Designing a minibinder for Ribonuclease P protein component 1

The target was Ribonuclease P protein component 1: MTLTAQNLVRHELTGMEVEVVISKDPNKIGIKGVVVEESKNLLTIKTSKNETKIPKKECVFRFKLGGQKIDINGEKLVGRPEDRIKR

The starting binder was: GEKEKREKLEYAKMYANYLLRKFKEEDVEEDDPIIIIFENSKGNTRIFPFTKKAKVKKIEEFLNFVAQ

Predicted structure:
Amino acid sequence: MTLTAQNLVRHELTGMEVEVVISKDPNKIGIKGVVVEESKNLLTIKTSKNETKIPKKECVFRFKLGGQKIDINGEKLVGRPEDRIKR
Amino acid sequence: GEKEKREKLEYAKMYANYLLRKFKEEDVEEDDPIIIIFENSKGNTRIFPFTKKAKVKKIEEFLNFVAQ
Repeated sequence: MTLTAQNLVRHELTGMEVEVVISKDPNKIGIKGVVVEESKNLLTIKTSKNETKIPKKECVFRFKLGGQKIDINGEKLVGRPEDRIKR
Repeated sequence: GEKEKREKLEYAKMYANYLLRKFKEEDVEEDDPIIIIFENSKGNTRIFPFTKKAKVKKIEEFLNFVAQ
């Protein structure tokens, strides 16, 4: 499947590089790593130090696709991967 | 509702301020886009490309879209 900005919200997110660029919790801004797990409402991001669970709907996330920076309001990412793929 | 619209606009304004700070950094190319996917309170989704060169015009379009 060719990943684009339009279809990223329907794609499983594990394995993707991610950065939290906006959050209601300022301590979460700048968290950067790889998505290692996701649930309906959370992304688990492995940084260089630890794994952190980040609520999807409270953040704007940055994903990198082939050198392109794509920001997504996390509200669009709510839902399990299998449910988002079917949308 | 009005609460949802206000919350979405607040996030959009935070993101616009973030873009303005990011575009002041030396390592950002003038025409290298940062793309956001955003849904307004009416359920309409748009994709906005922002570049350092065109940031003011695109931020205005983005905020107007979210304010609808």

All structures and outcomes described here were computed, and none was measured.

Round 1 put lysine in place of Ile36 and glutamine in place of Phe38, both on the binder's first strand, and the design ranked lower. Ile36 had rested against the target's Asp71, and Phe38 against its Asn73. With both made polar, the binder could not be placed reliably on the target. Lost nonpolar packing was a plausible cause, though neither edit could be blamed alone.

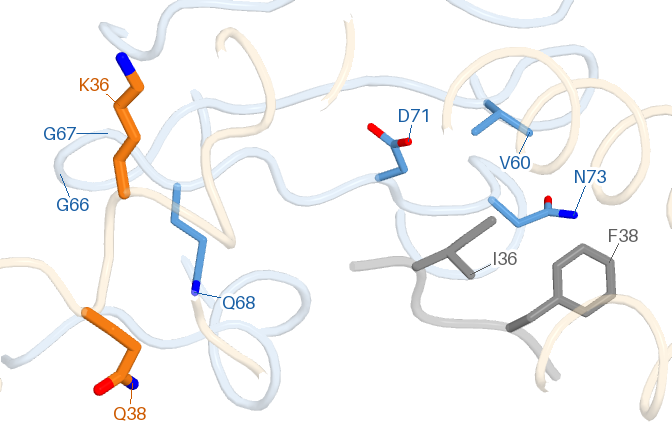
Lysine in place of Ile36 and glutamine in place of Phe38, laid onto the earlier pose, with old side chains gray, new ones orange and target residues, including Val60, Asp71 and Asn73, blue. Here and below, any dashes link polar atoms that lie close in one sampled model; the text goes by what most predictions agree on, which may be fewer bonds.

In round 2, glutamine in place of Tyr18 on the binder's first helix weakened predicted binding. The tyrosine had lain against the target's Val21 and Ile22 and hydrogen-bonded to its Arg62. No dependable bound structure emerged for the variant. Glutamine can form hydrogen bonds, but it probably made a poor substitute for the ring's nonpolar surface.

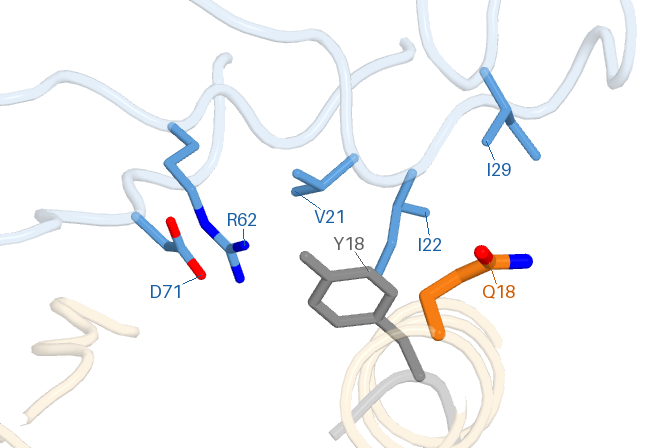
Glutamine in place of Tyr18, near target Val21, Ile22 and Arg62.

Round 3 combined serine in place of Tyr11 with proline in place of Ile37, and computed binding went down. From the helix, Tyr11 had touched the target's Ile22, Lys24 and Glu58. On the strand, Ile37 had met the target's Ala5 and Ile72 and bonded backbone to backbone with its Asp71. The variant's placement was uncertain. Serine removes a ring and proline removes a backbone NH used in strand pairing, so either could have been responsible.

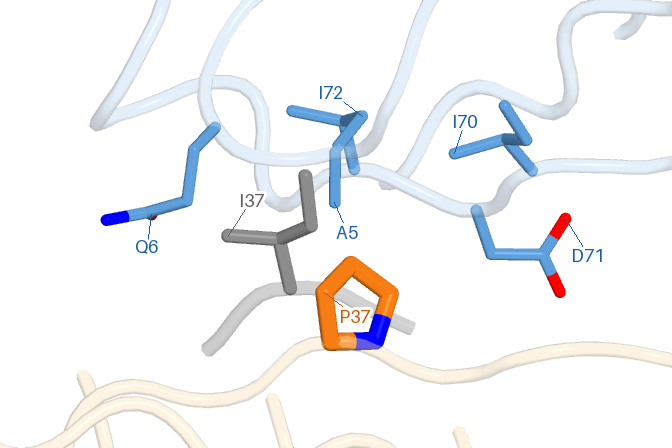
Proline in place of Ile37, near target Ala5, Asp71 and Ile72.

Tryptophan in place of Met14 and isoleucine in place of Tyr15, paired in round 4, were predicted to be harmful. Both original helix residues had contacted the target's Ile22, and Tyr15 had also reached its Val60 and hydrogen-bonded to its Asp71. There was no trustworthy model of the new complex. Crowding by tryptophan and loss of the tyrosine's contacts were both possible explanations.

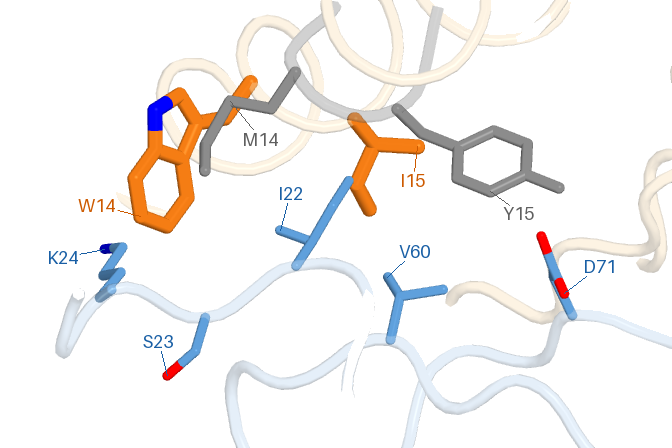
Tryptophan in place of Met14 and isoleucine in place of Tyr15, near target Ile22, Val60 and Asp71.

Round 5 tried aspartate in place of Lys22 on the binder's helix, and the ranking hardly moved. The lysine had sat near two like charges, the target's Arg62 and Lys69, whereas aspartate formed a salt bridge with Arg62. Charge pairs exposed to water often contribute little, which may have applied here. The starting sequence remained the best design so far.

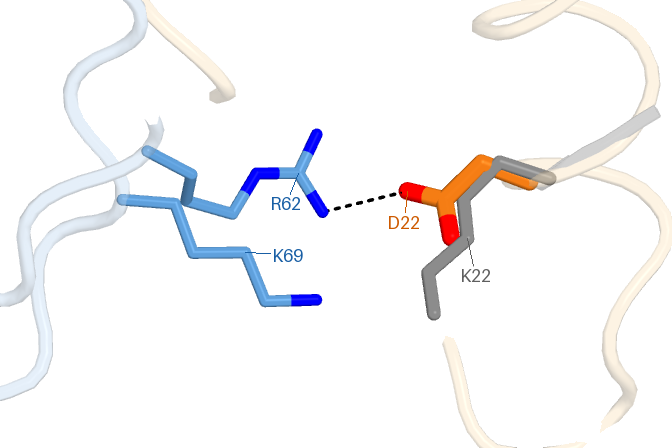
Aspartate in place of Lys22, near target Arg62 and Lys69.

With valine in place of Ile36 in round 6, computed binding went up. Isoleucine had pressed against the target's Asp71, which the shorter valine only grazed. Elsewhere, the binder's Tyr11 gained contact with target Cys59 and hydrogen bonds to the backbone of Cys59 and Val60, while Met14 lost its packing with target Ile22, and Tyr18 with target Arg62. A smaller side chain that still suits a strand may have let the binder settle differently. This became the best design so far.

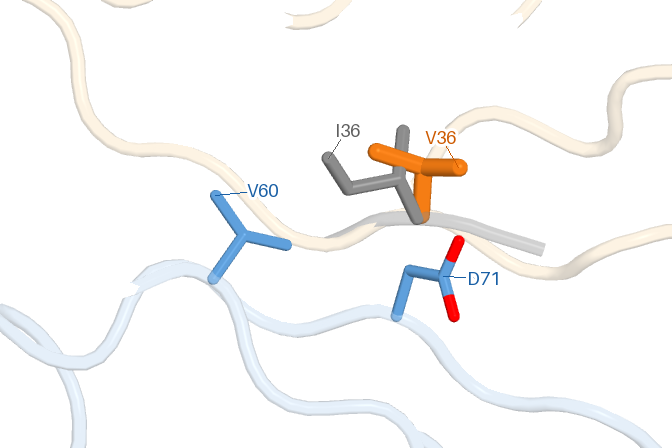
Valine in place of Ile36, near target Val60 and Asp71.

Round 7 put tryptophan in place of Phe38, and the design ranked higher. Both rings lay against the target's Val60 and Asn73, and the larger one presumably covered that patch more fully. The binder's Met14 also regained contact with target Ile22, although its Tyr11 lost packing against target Glu58 and Cys59. Trp38 was carried forward with Val36.

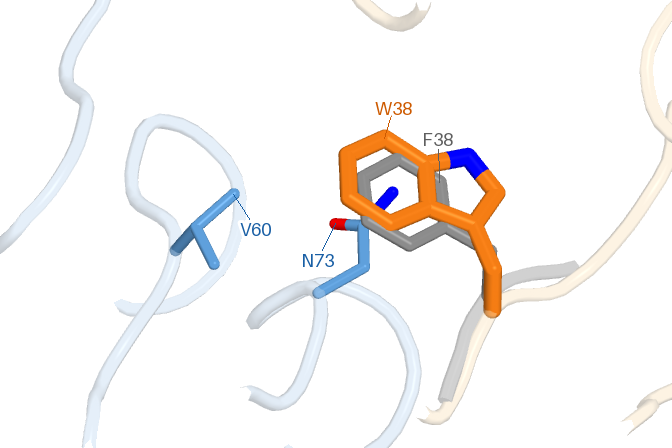
Tryptophan in place of Phe38, near target Val60 and Asn73.

Isoleucine in place of Met14, in round 8, was predicted to be harmless. Either nonpolar side chain reached the target's Ile22. Hydrogen bonds from the binder's Tyr11 to target Cys59 and from its Pro33 to target Gln68 disappeared at no evident cost. With no gain either, the edit was not kept.

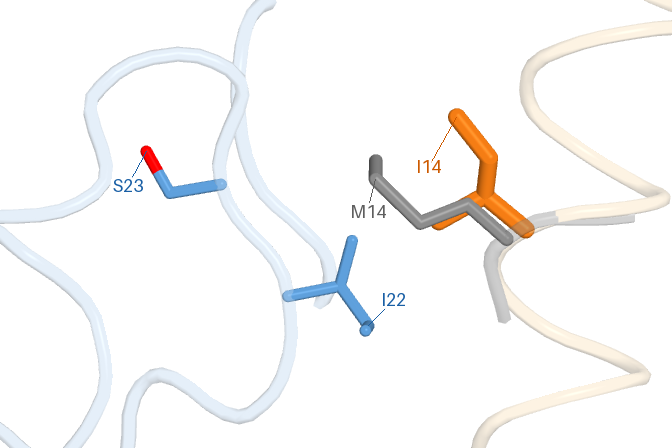
Isoleucine in place of Met14, near target Ile22 and Ser23.

Round 9 put serine in place of Pro33, in the loop before the binder's first strand, and predicted binding stayed about level. Serine kept the backbone hydrogen bond to the target's Gln68 and added a bond through its side chain, while the binder's Ile35 lost contact with target Ile70. The new bond may have done little more than replace one to water. Proline stayed.

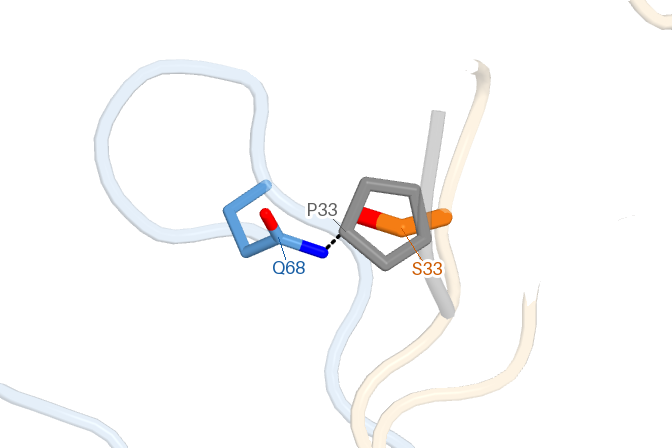
Serine in place of Pro33, near target Gln68.

In round 10, phenylalanine in place of Tyr18 ranked about the same as the best design so far and was set aside. The ring still met the target's Val21 and Ile22, but without a hydroxyl it made no hydrogen bond to Arg62. Together with the glutamine of round 2, this suggested that nonpolar packing mattered more here than hydrogen bonding.

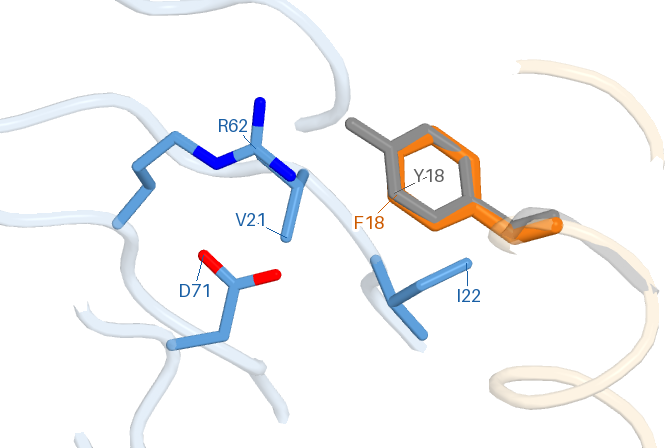
Phenylalanine in place of Tyr18, near target Val21, Ile22 and Arg62.

Round 11 tried histidine in place of Trp38, and predicted binding was far weaker. Tryptophan had covered the target's Val60 and Asn73, whereas histidine only brushed Asn73. The binder's Tyr11 also lost contacts with target Cys59 and Val60, and its Pro33 lost the bond to target Gln68. A small, polar ring was apparently inadequate for this patch, and tryptophan stayed.

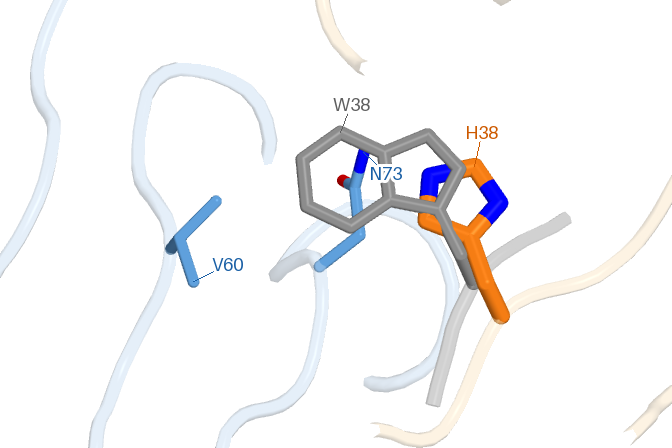
Histidine in place of Trp38, near target Val60 and Asn73.

Lysine in place of Ile37 and alanine in place of Trp38 sent computed binding sharply down in round 12. Ile37 had nestled among the target's Ala5, Ile70 and Ile72, with its backbone paired to Asp71 and Asn73, while Trp38 had covered target Val60 and Asn73. The variant had no reliable bound arrangement. A charge among nonpolar residues and the removal of a large ring could each have contributed.

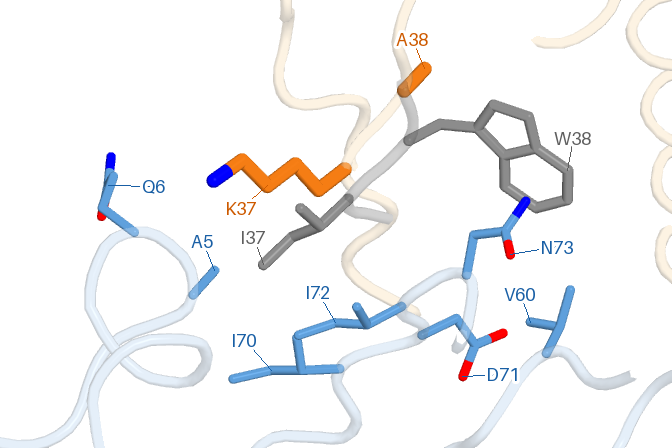
Lysine in place of Ile37 and alanine in place of Trp38, near target Ala5, Val60, Ile70, Ile72 and Asn73.

Round 13 brought phenylalanine in place of Tyr11 and glutamate in place of the binder's Lys24, a pair predicted to be helpful. Tyrosine had touched the target's Ile22, Lys24 and Val60 and hydrogen-bonded to the backbone of its Glu58 and Cys59. Phenylalanine gave up those bonds but lay against all of these residues and Ser23 too. Binder position 24 had no consistent target contact before or after, so broader ring packing was the likelier explanation, though it was not tested alone. Both edits entered the best design so far.

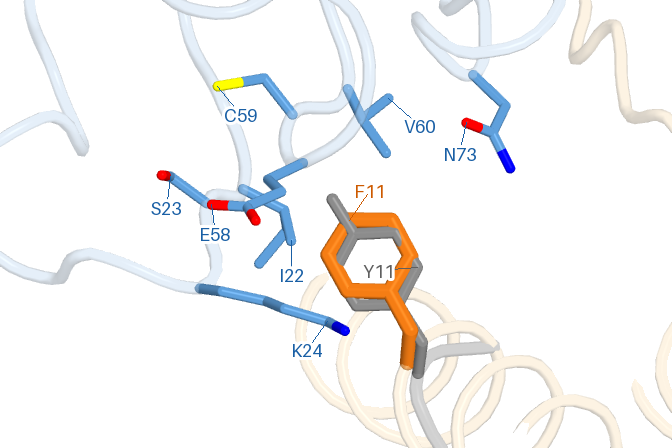
Phenylalanine in place of Tyr11, near target Ile22, Ser23, Lys24, Glu58, Cys59 and Val60.

In round 14, isoleucine in place of Phe11 and methionine in place of Tyr18 left computed binding about where it was. Ile11 retained only the target's Ile22 and Lys24 as partners, and Met18 kept target Val21 while losing Ile22 and Arg62. Gains elsewhere may have compensated: the binder's Tyr15 reached target Val21, and the backbone of its Glu39 bonded to target Asn73. These nonpolar replacements were tolerated together but not adopted.

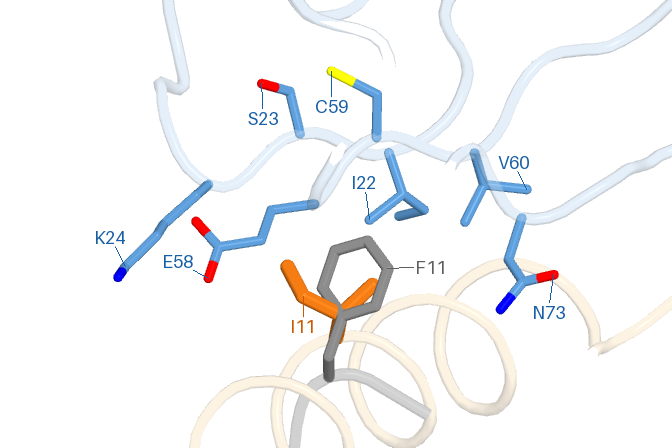
Isoleucine in place of Phe11, near target Ile22, Lys24 and Val60.

Round 15 put aspartate in place of Glu26 in a binder loop, with essentially no change in rank. Neither residue made lasting contact with the target, and the charge was preserved, so little effect was to be expected. Glutamate was retained.

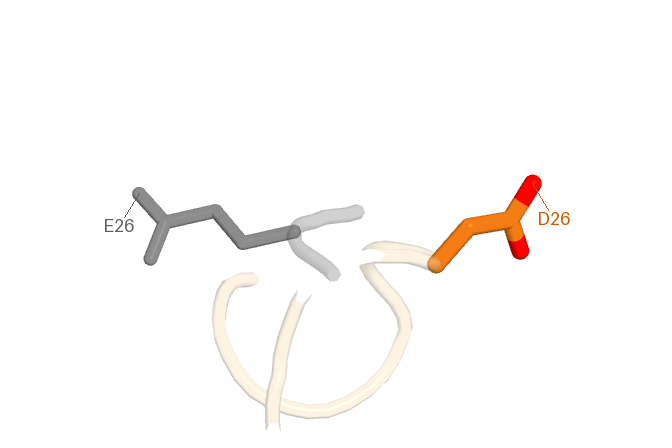
Aspartate in place of Glu26, with the old binder laid onto the new pose and no target residue close enough to draw.

With arginine in place of Phe11 and aspartate in place of Glu39, the round 16 design ranked lower. Arginine kept contact with the target's Glu58 and Val60, hydrogen-bonded to its Asn73 and Lys57 backbone, and formed a salt bridge with its Glu75. However, the ring's packing against target Ile22, Ser23, Lys24 and Cys59 was gone. On the strand, Asp39 formed a salt bridge with target Lys76, which Glu39 had simply leaned against. The new polar contacts may not have repaid the lost packing, although the two edits were not separated.

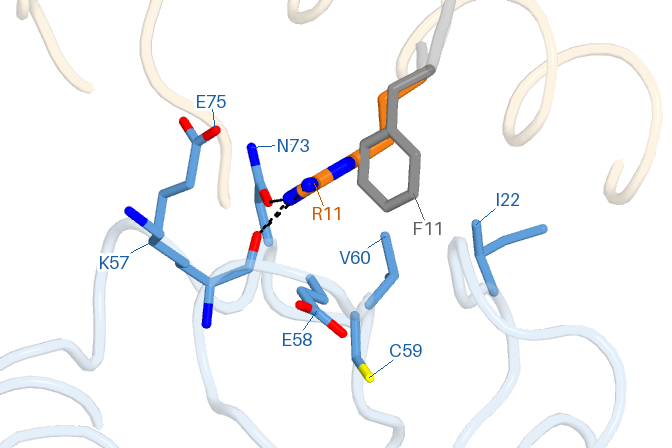
Arginine in place of Phe11, near target Lys57, Glu58, Val60, Asn73 and Glu75.

Round 17 paired arginine in place of Lys8 with glutamine in place of Met14, and these helix edits were predicted to be harmless. Arginine preserved lysine's salt bridge with the target's Glu75. Glutamine still touched target Ile22 and added a hydrogen bond to the backbone of Ser23. Each seemed able to do its predecessor's job, but neither was carried forward.

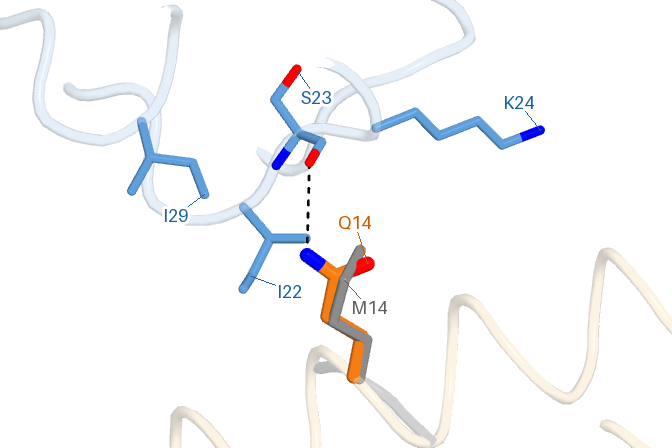
Glutamine in place of Met14, near target Ile22 and Ser23.

Leucine in place of Ile37 made little difference to predicted binding in round 18. It kept the contacts with the target's Ala5 and Ile72 and the backbone bonds to its Asp71 and Asn73, and also reached its Val9 and Lys76. Either branched, nonpolar side chain appeared sufficient, and isoleucine stayed.

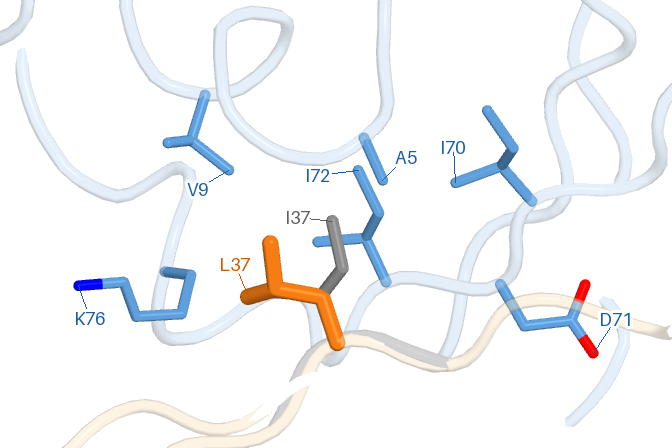
Leucine in place of Ile37, near target Ala5, Val9, Ile72 and Lys76.

Round 19 put tyrosine in place of Lys22 and glycine in place of Glu39, and predicted binding was stronger. In the best design so far, Lys22 had no persistent target contact, and tyrosine only skimmed the target's Arg62 and Lys69. Glu39 had rested against target Lys76, which glycine scarcely reached. These contacts did not explain the gain, and neither edit could be credited alone. Both were kept.

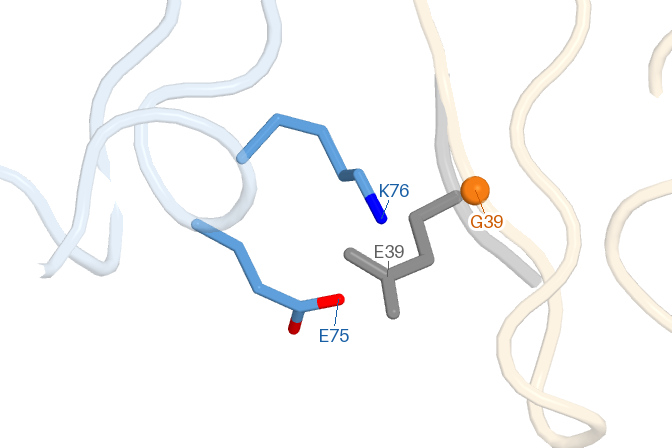
Glycine in place of Glu39, near target Glu75 and Lys76.

The round 19 design was the best overall. It carried Phe11, Tyr22, Glu24, Val36, Trp38 and Gly39, ranked far higher than the start and had a confidently predicted interface.

Its sequence was: GEKEKREKLEFAKMYANYLLRYFEEEDVEEDDPIIVIWGNSKGNTRIFPFTKKAKVKKIEEFLNFVAQ

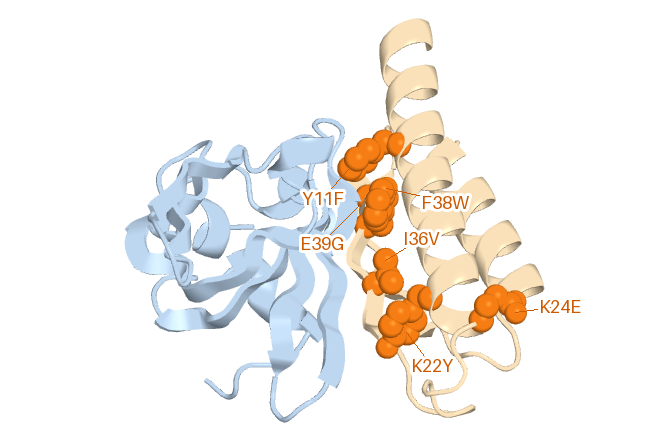
The whole final complex, with the target pale blue, the binder pale orange and the side chains that differ from the start as orange spheres.

Taken together, the predictions favored a binder whose strand paired with the target's backbone at Lys69, Asp71 and Asn73 through binder positions 35 and 37. Position 37 suited isoleucine or leucine against target Ala5 and Ile72. Position 36 did better with valine than isoleucine, and position 38 did best with tryptophan over target Val60 and Asn73.

On the binder's helix, the predictions favored nonpolar surface facing the target's Val21, Ile22 and Val60. The best design supplied it through Phe11, Met14, Tyr15 and Tyr18, with Tyr15 also bonding to target Asp71. Position 18 accepted phenylalanine equally well, and position 14 tolerated isoleucine or, in a paired edit, glutamine. Either lysine or arginine at position 8 paired with target Glu75.

The clearest things to avoid in the binder were histidine at 38 and glutamine at 18. Serine or arginine at 11, tryptophan at 14, isoleucine at 15, lysine at 36, proline or lysine at 37, glutamine or alanine at 38 and aspartate at 39 were suspect, but only as members of lower-ranking pairs. Overall, the predictions favored preserving strand pairing and nonpolar packing over adding salt bridges or side-chain hydrogen bonds.